Biochemist: The target is the N-terminal domain of an ATP synthase F1 delta/epsilon subunit from an Omnitrophica bacterium, and the starting design is a 93-residue minibinder.

Target sequence: MVNAGRVMRVLILSGREVRYKGEAYQAVLPGLDGEFSVLDFHQPFLYRLRKGIVKIKATEKGRESKVFPLKDGLAGFKGNSLLILS

Starting binder: QGYQIVEGETVTSDEEEDDDTITTYKKWSIDFKDSDGNRYTWKFDYSVEKDKDDPDAEPIVKVKSVVFEDADGNVLFDALDDAADILPDFLPN

Predicted structure:
């Protein structure tokens, strides 16, 4: 796959609001077996998330991550998009 | 502080057909509970259009509704405008 960009699209929904919508270089998710990273063009998945923190790094060179605590969640990846329901 | 996933996700469908296309209307829902045990549901309504003459053509997915509801069906949050451009690639079809 030729990667025309180094980002994926990310949407984080909670029951009351959109927590994040935008591009991201990396997302670190609190999986049931530990934290795992998602980058552009990750293989498709649908995973349950446990209590923890979602970390969103918008650019490769940026040092800041936006953090989104959650109690539980569902993360899906397909078509270079990451959806998190919490 | 947030919601816990209750077991289960549900996809239901209804189908409509004309001369060139088959359109399936789907509803996908995922159930949640808060810490007090109150039940809530994320609901996604969408359609999938398929060309009858070209089964290899990519389906056209159109998002119709993205809402968070309480147990009585009251809409607590409507995320359609925010989600419609991302969800087509993700929705079950």
């Amino acid at each position: 796959m030729v990667n025309a960009g180094r980002v994926m699209r990310v949407l984080i929904l909670s029951g009351r609001e959109v927590r994040y919508k935008g591009e991201a270089y990396q997302a670190v998710l609190p999986g049931l077996d530990g934290e795992f990273s998602v980058l552009d063009f990750h293989q498709p998945f649908l995973y349950r998330l446990r209590k923890g923190i979602v970390k969103i790094k918008a650019t490769e060179k940026g040092r800041e991550s936006k953090v989104f605590p959650l109690k539980d969640g569902l993360a899906g990846f397909k078509g270079n998009s990451l959806l998190i329901l919490s | 502080q947030g919601y816990q996933i209750v077991e289960g996700e549900t996809v239901t469908s209804d189908e409509e057909e004309d001369d060139d296309t088959i359109t399936t209307y789907k509803k996908w829902s995922i159930d949640f509970k808060d810490s007090d045990g109150n039940r809530y549901t994320w609901k996604f309504d969408y359609s999938v259009e398929k060309d009858k003459d070209d089964p290899d053509a990519e389906p056209i997915v159109k998002v119709k509704s993205v809402v968070f509801e309480d147990a009585d069906g009251n809409v607590l949050f409507d995320a359609l405008d925010d989600a419609a451009d991302i969800l087509p690639d993700f929705l079950p079809n």

What is the site like?

Structural biologist: It is mostly strands, with the target's L11, L13, L74, L83 and L85 forming a hydrophobic surface. Around them lie the charged R9, K21 and R48 and loops carrying G15, R16 and D72. Every structure and binding effect we discuss is a model's prediction, and none is an experimental finding.

Biochemist: The first round is A79W. Is that variant a poorer binder than the starting design?

Structural biologist: Yes, it is predicted to be far poorer. The binder's A79 sits in a loop, just grazing the target's L13. With tryptophan there, no reliable complex emerges, so I can only infer that the large ring lacks room. The starting design remains the current lead.

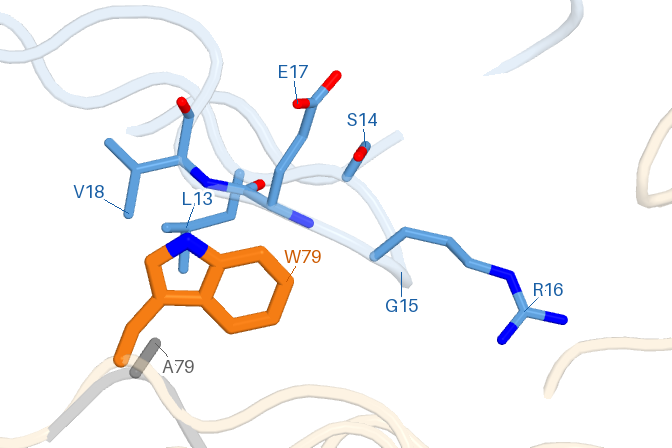
A79W overlaid on the earlier pose near target L13 and V18, with the old side chain gray, the new one orange and target residues blue. Here and below, any dashes link polar atoms that lie close in one sampled model; the discussion ignores those that don't recur across predictions.

Biochemist: If I5L+W42Y goes in, is the complex more or less stable?

Structural biologist: More stable, by prediction. In the binder's first strand, I5 hydrogen-bonds through the backbone to target R48 and D72, whereas L5 only skims target L46 as the binder resettles. In the third strand, W42 lies against target L13, S14 and G15. Y42 keeps L13, reaches L85 and hydrogen-bonds to the backbone of G15 and S86. Meanwhile, binder E7 gains a salt bridge to target R48.

Tyrosine plausibly suits a spot where leucines meet exposed backbone, but neither substitution can be credited alone. Both carry forward in the current lead.

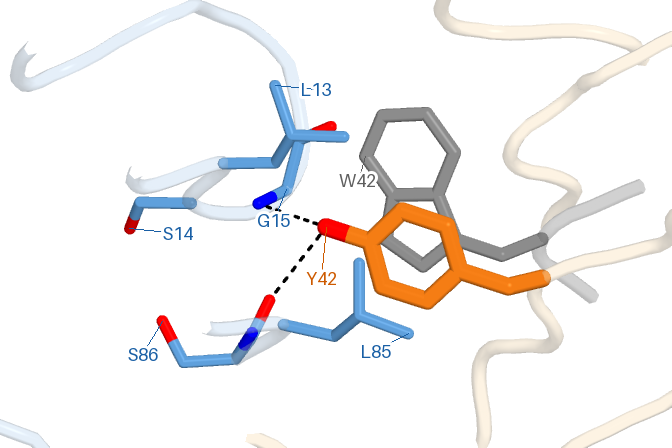
W42Y beside target L13, G15, L85 and S86.

Biochemist: What would you expect from A83N?

Structural biologist: Expect much weaker binding. A83, in the binder's helix, lightly touches target L11, and the asparagine variant has no trustworthy placement. A larger, polar group probably fits badly against that leucine. Alanine stays.

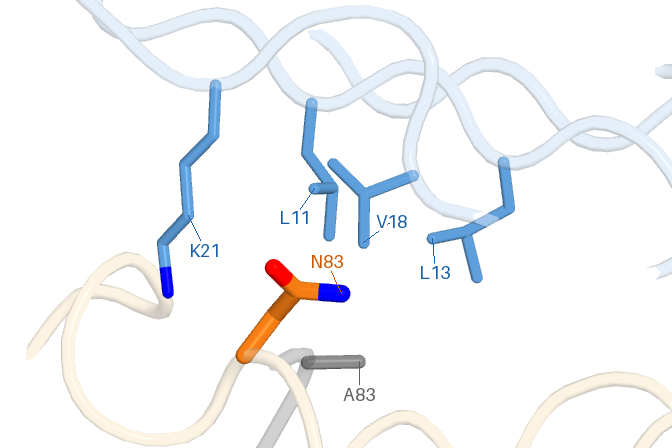
A83N superimposed on the earlier pose, near target L11, L13 and V18.

Biochemist: Does Q4R improve or worsen binding?

Structural biologist: Neither; the prediction looks neutral. Q4, in the binder's first strand, brushes target P44, F45 and L46, while arginine rests against target D72 without a salt bridge. The binder moves, so its L5 engages target R48 and D72 while its E7 loses R48. The exchange may simply balance, and it is not adopted.

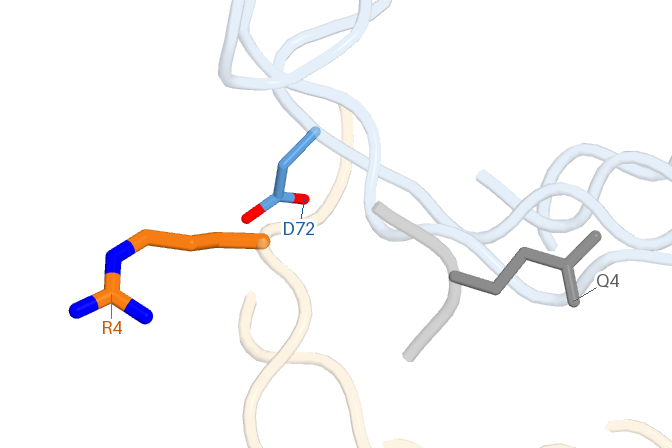
Q4R near target D72, with the old binder overlaid on the new pose.

Biochemist: Could K33N give the binder a tighter hold?

Structural biologist: No, the modelled hold stays similar. K33, in the binder's second strand, hardly meets target D72. Asparagine gains a backbone hydrogen bond there, but binder L76 loses touch with target R16. The current lead is unchanged.

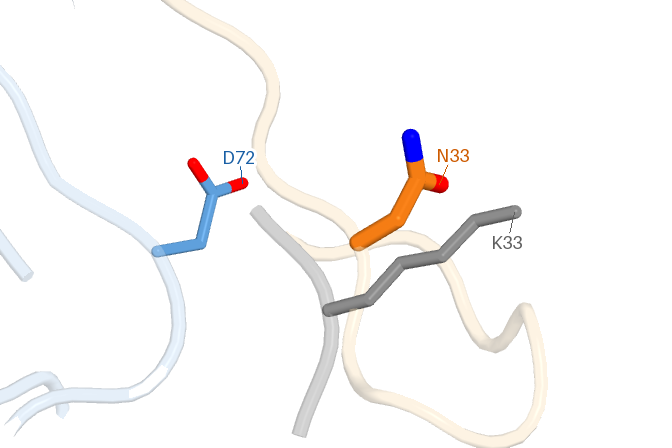
K33N beside target D72.

Biochemist: Is Y42F+D85L a poorer binder than the current lead?

Structural biologist: Yes, far poorer in the prediction, with no dependable binding arrangement. Phenylalanine lacks the hydroxyl with which binder Y42 can bond to the target backbone. Leucine lacks the charge that pairs D85, in the binder's helix, with target R9. Either loss could matter, and the pair is dropped.

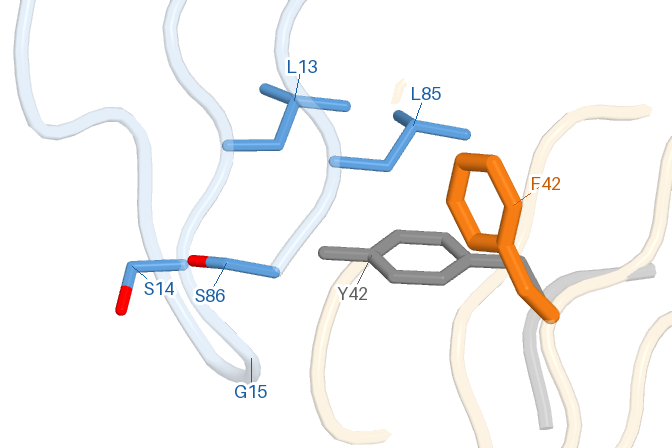
Y42F placed on the earlier pose, near target L13, G15, L85 and S86.

Biochemist: With D82W, is the complex more or less stable?

Structural biologist: It is computed to be less stable. Aspartate or tryptophan, this binder helix position contacts target V18 and makes a backbone hydrogen bond to target K21. The binder shifts, again trading E7's contacts for L5's. The contacts leave the decline unexplained, though an acid may be the better neighbor for that lysine. D82 stays.

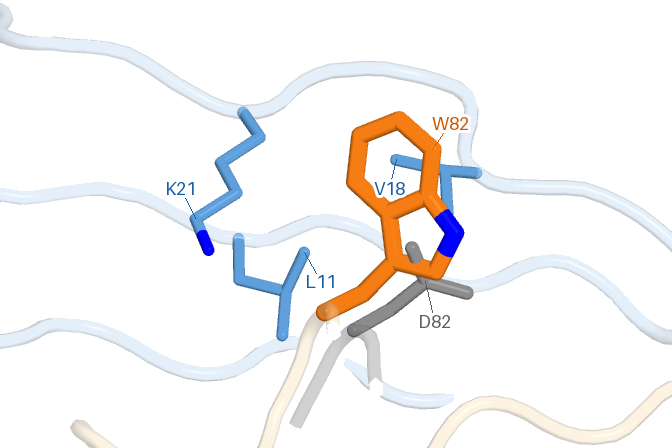
D82W among target L11, V18 and K21.

Biochemist: What should I expect of I86V?

Structural biologist: Expect weaker binding, likely. Both side chains reach from the binder's helix to target L11, but valine is a carbon shorter and may cover it less fully. The binder also repositions, which blurs the cause. We keep isoleucine.

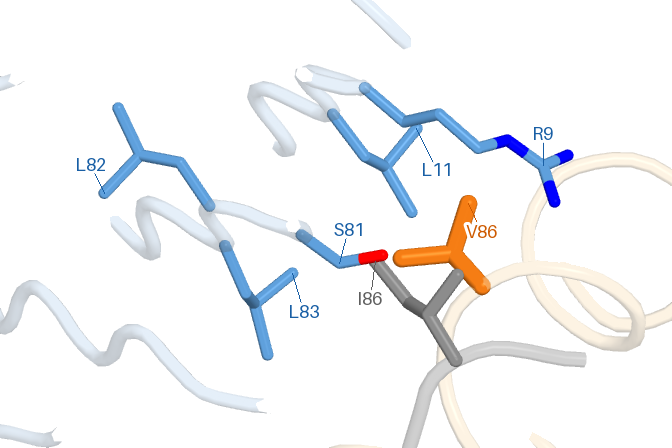
I86V near target R9, L11, S81 and L83.

Biochemist: Can you tell me whether L5V helps or hurts?

Structural biologist: It hurts predicted binding. Binder L5 only skims target L46, whereas V5 contacts target D72 and G73 and forms backbone hydrogen bonds to R48 and D72. The shifted binder loses E7's salt bridge, but so does the neutral Q4R variant, so the contacts give no clear reason. Leucine remains.

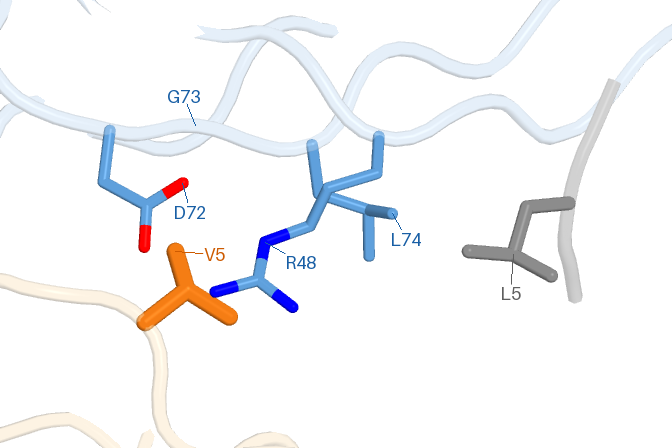
L5V near target R48, D72, G73 and L74, with the old binder overlaid on the new pose.

Biochemist: Could Q1K tighten the hold?

Structural biologist: No, the predicted hold is about the same. At the binder's N-terminus, glutamine touches target F36 and hydrogen-bonds to target H42. Lysine keeps only F36, suggesting that the bond from this loose end is worth little. The current lead stands.

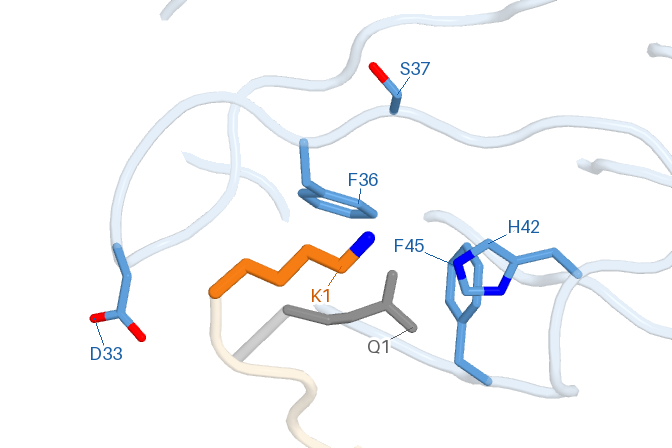
Q1K near target F36 and H42.

Biochemist: Is the L87W variant a poorer binder?

Structural biologist: No, it is modelled as an equivalent one. Tryptophan meets target L83 from the binder's helix, just as leucine does. In the adjusted complex, binder I86 gains target K21 and S81, while binder E7 loses its partners. The extra bulk seems tolerated without reward, and we leave it out.

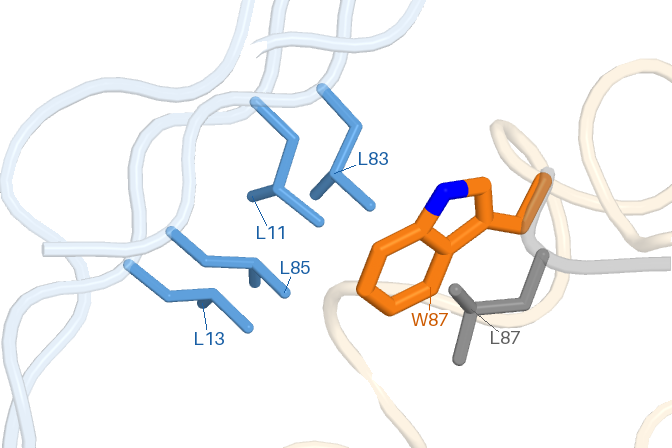
L87W near target L11, L13, L83 and L85.

Biochemist: Would Y42F+F77Y make the complex more or less stable?

Structural biologist: Less stable, the model says. Binder F42 lies along target L13, S14 and G15, giving up L85 and tyrosine's hydrogen bonds. In the binder's fifth strand, F77 covers target R16, E17 and V18. Y77 covers G15 through E17 instead and hydrogen-bonds to the V18 backbone.

Both variants containing Y42F fare worse, which hints that the hydroxyl matters, but each carries another substitution. Neither change is kept.

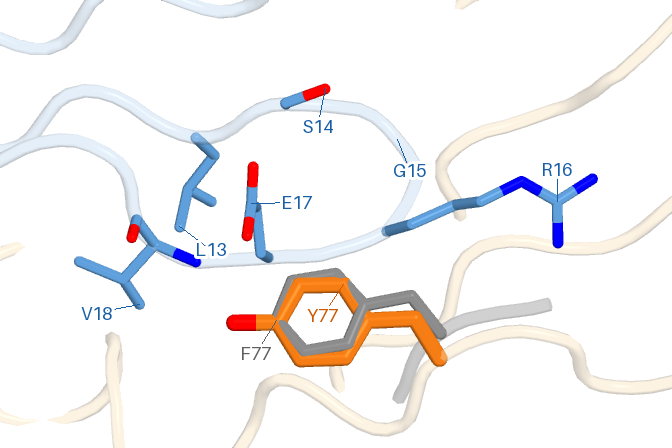
F77Y alongside target G15, R16, E17 and V18.

Biochemist: What would you expect with D89E?

Structural biologist: Expect roughly unchanged binding. D89, in the binder's helix, touches target K78, and the longer glutamate also reaches G79 as the binder shifts. The charge is preserved, and the added reach apparently offers little. Aspartate stays.

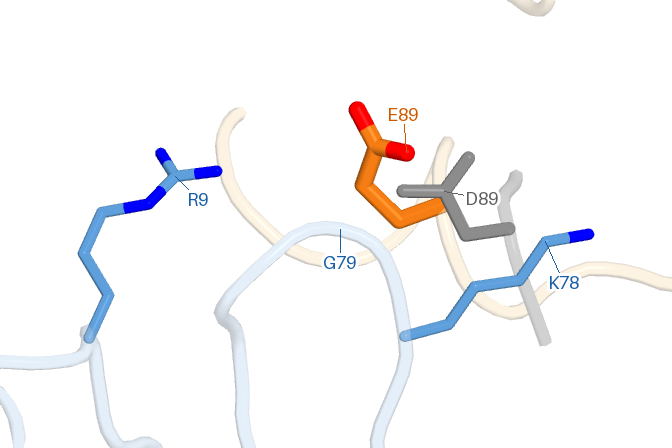
D89E near target R9, K78 and G79.

Biochemist: Does G8Y improve or worsen binding?

Structural biologist: It greatly improves predicted binding. G8, in the binder's first strand, has no side chain and no steady target contact. Tyrosine sets its ring against target L46 and L74, probably burying hydrophobic surface that glycine cannot cover.

Binder L5 also gains backbone hydrogen bonds to target R48 and D72, while binder E7 loses R48. That trade appears in neutral and weaker variants too, so the ring is the likelier cause. This becomes the current lead.

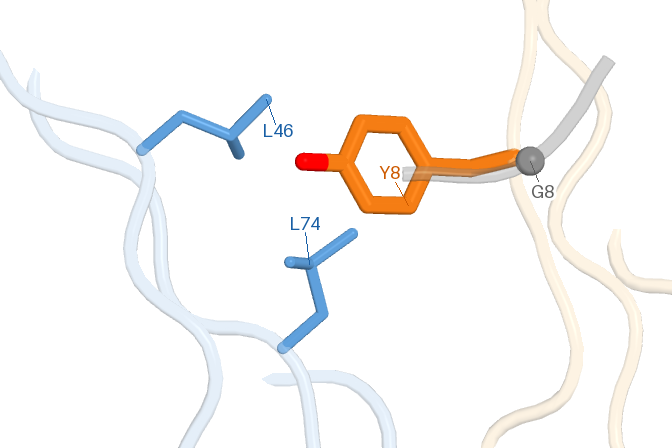
G8Y beside target L46 and L74.

Biochemist: Could I30V give a tighter hold?

Structural biologist: Yes, a tighter hold is predicted. In the binder's second strand, valine retains isoleucine's contacts with target L74 and L85, and the nearby binder W28 now reaches L85 too. The smaller side chain may let the surfaces nestle closer. I30V joins the current lead.

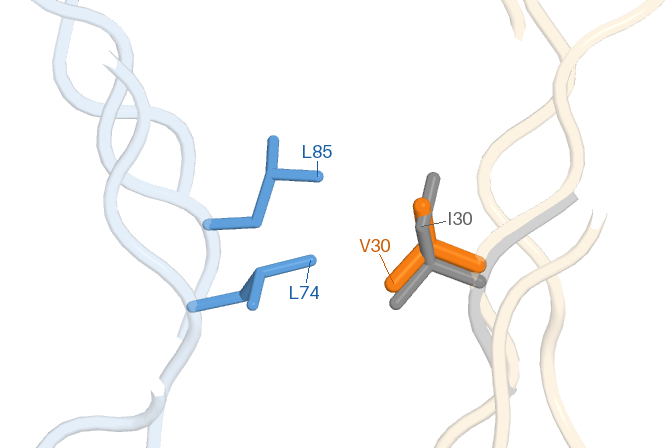
I30V next to target L74 and L85.

Biochemist: On this background, does Q4R make a poorer binder?

Structural biologist: No, it is again predicted to be equivalent. Binder Q4 now grazes target R48 and D72, and arginine only grazes D72. Despite the opposite charges, no salt bridge forms, so glutamine stays.

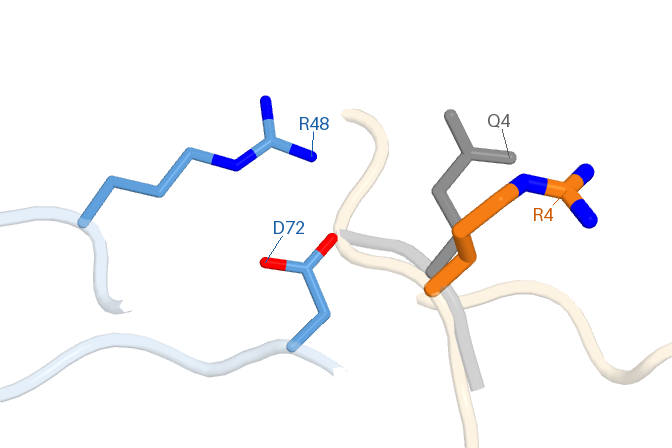
Q4R near target R48 and D72.

Biochemist: If F32L+F77A goes in, is the complex more or less stable?

Structural biologist: The modelled complex is less stable. F32, in the binder's second strand, lies against target G73, L85 and S86, while leucine scarcely reaches S86. Binder A77 keeps target R16 but loses E17 and V18. Both substitutions remove an aromatic surface, and I cannot divide the cost between them. The pair is discarded.

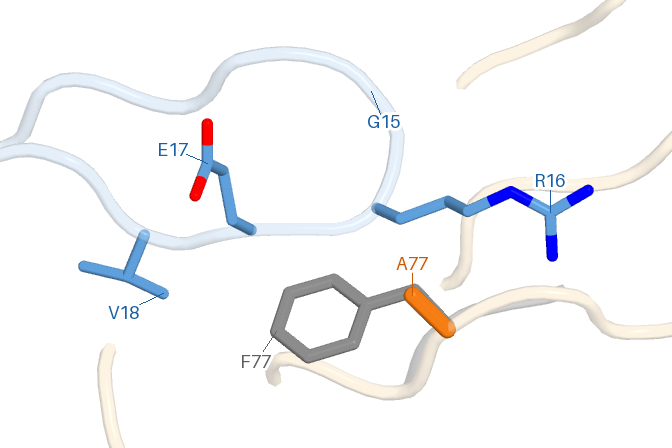
F77A near target G15, R16, E17 and V18.

Biochemist: What would you expect from F77E?

Structural biologist: Expect far weaker binding. Like alanine, glutamate at this binder position retains only target R16, and it makes no salt bridge there. It presumably cannot replace the ring's cover over target V18, and target E17 may repel it. Phenylalanine stays.

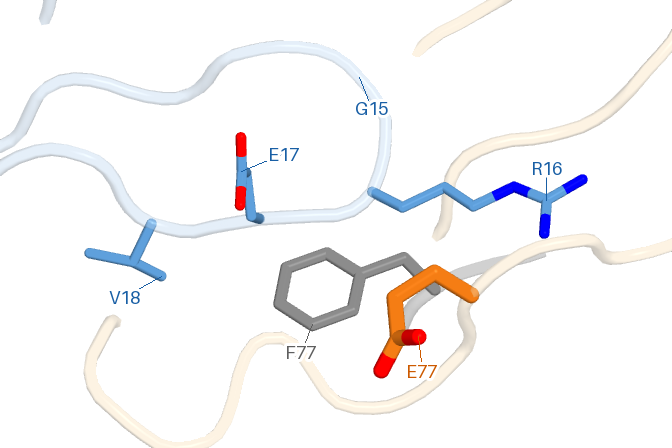
F77E alongside target G15, R16, E17 and V18.

Biochemist: Which design comes out best overall?

Structural biologist: The one carrying I5L+G8Y+I30V+W42Y. It has a confidently modelled interface and is predicted to bind far better than the starting design.

Final binder: QGYQLVEYETVTSDEEEDDDTITTYKKWSVDFKDSDGNRYTYKFDYSVEKDKDDPDAEPIVKVKSVVFEDADGNVLFDALDDAADILPDFLPN

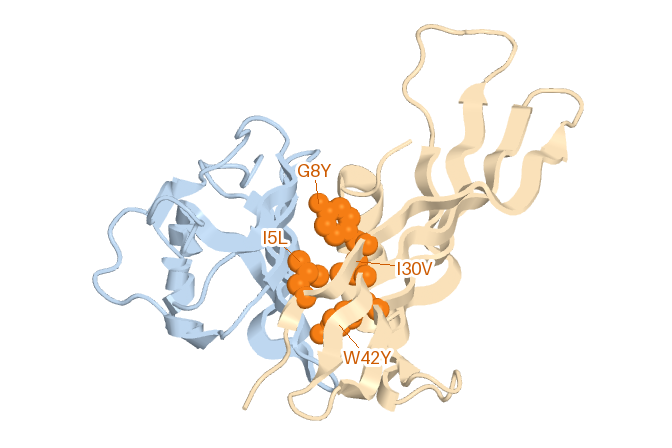
The whole final complex, with the target pale blue, the binder pale orange and side chains that differ from the start as orange spheres.

Biochemist: So what does this target want from a binder?

Structural biologist: The predictions favor well-fitted hydrophobic cover over its leucines. That means binder Y8 over target L46 and L74, and a compact V30 against L74 and L85, with binder W28, F32 and F44 also meeting L85. From the helix, I86 covers target L11, while L87 and F90 meet target L83. Binder F77 supplies a ring along target R16 through V18.

Polar contacts border that surface. Binder L5 makes backbone bonds to target R48 and D72, Y42 bonds to the backbone of target L13, G15 and S86, and the acidic D82 and D85 lie by target K21. The case for Y42, F32 and D85 rests on paired substitutions, so it is less certain.

On the binder, the predictions favor keeping alanine at 79 and 83, and the changes tried at 1, 4, 33, 87 and 89 make little difference. They argue against valine at 5 or 86, tryptophan at 79 or 82, asparagine at 83, and an acid in place of the ring at 77.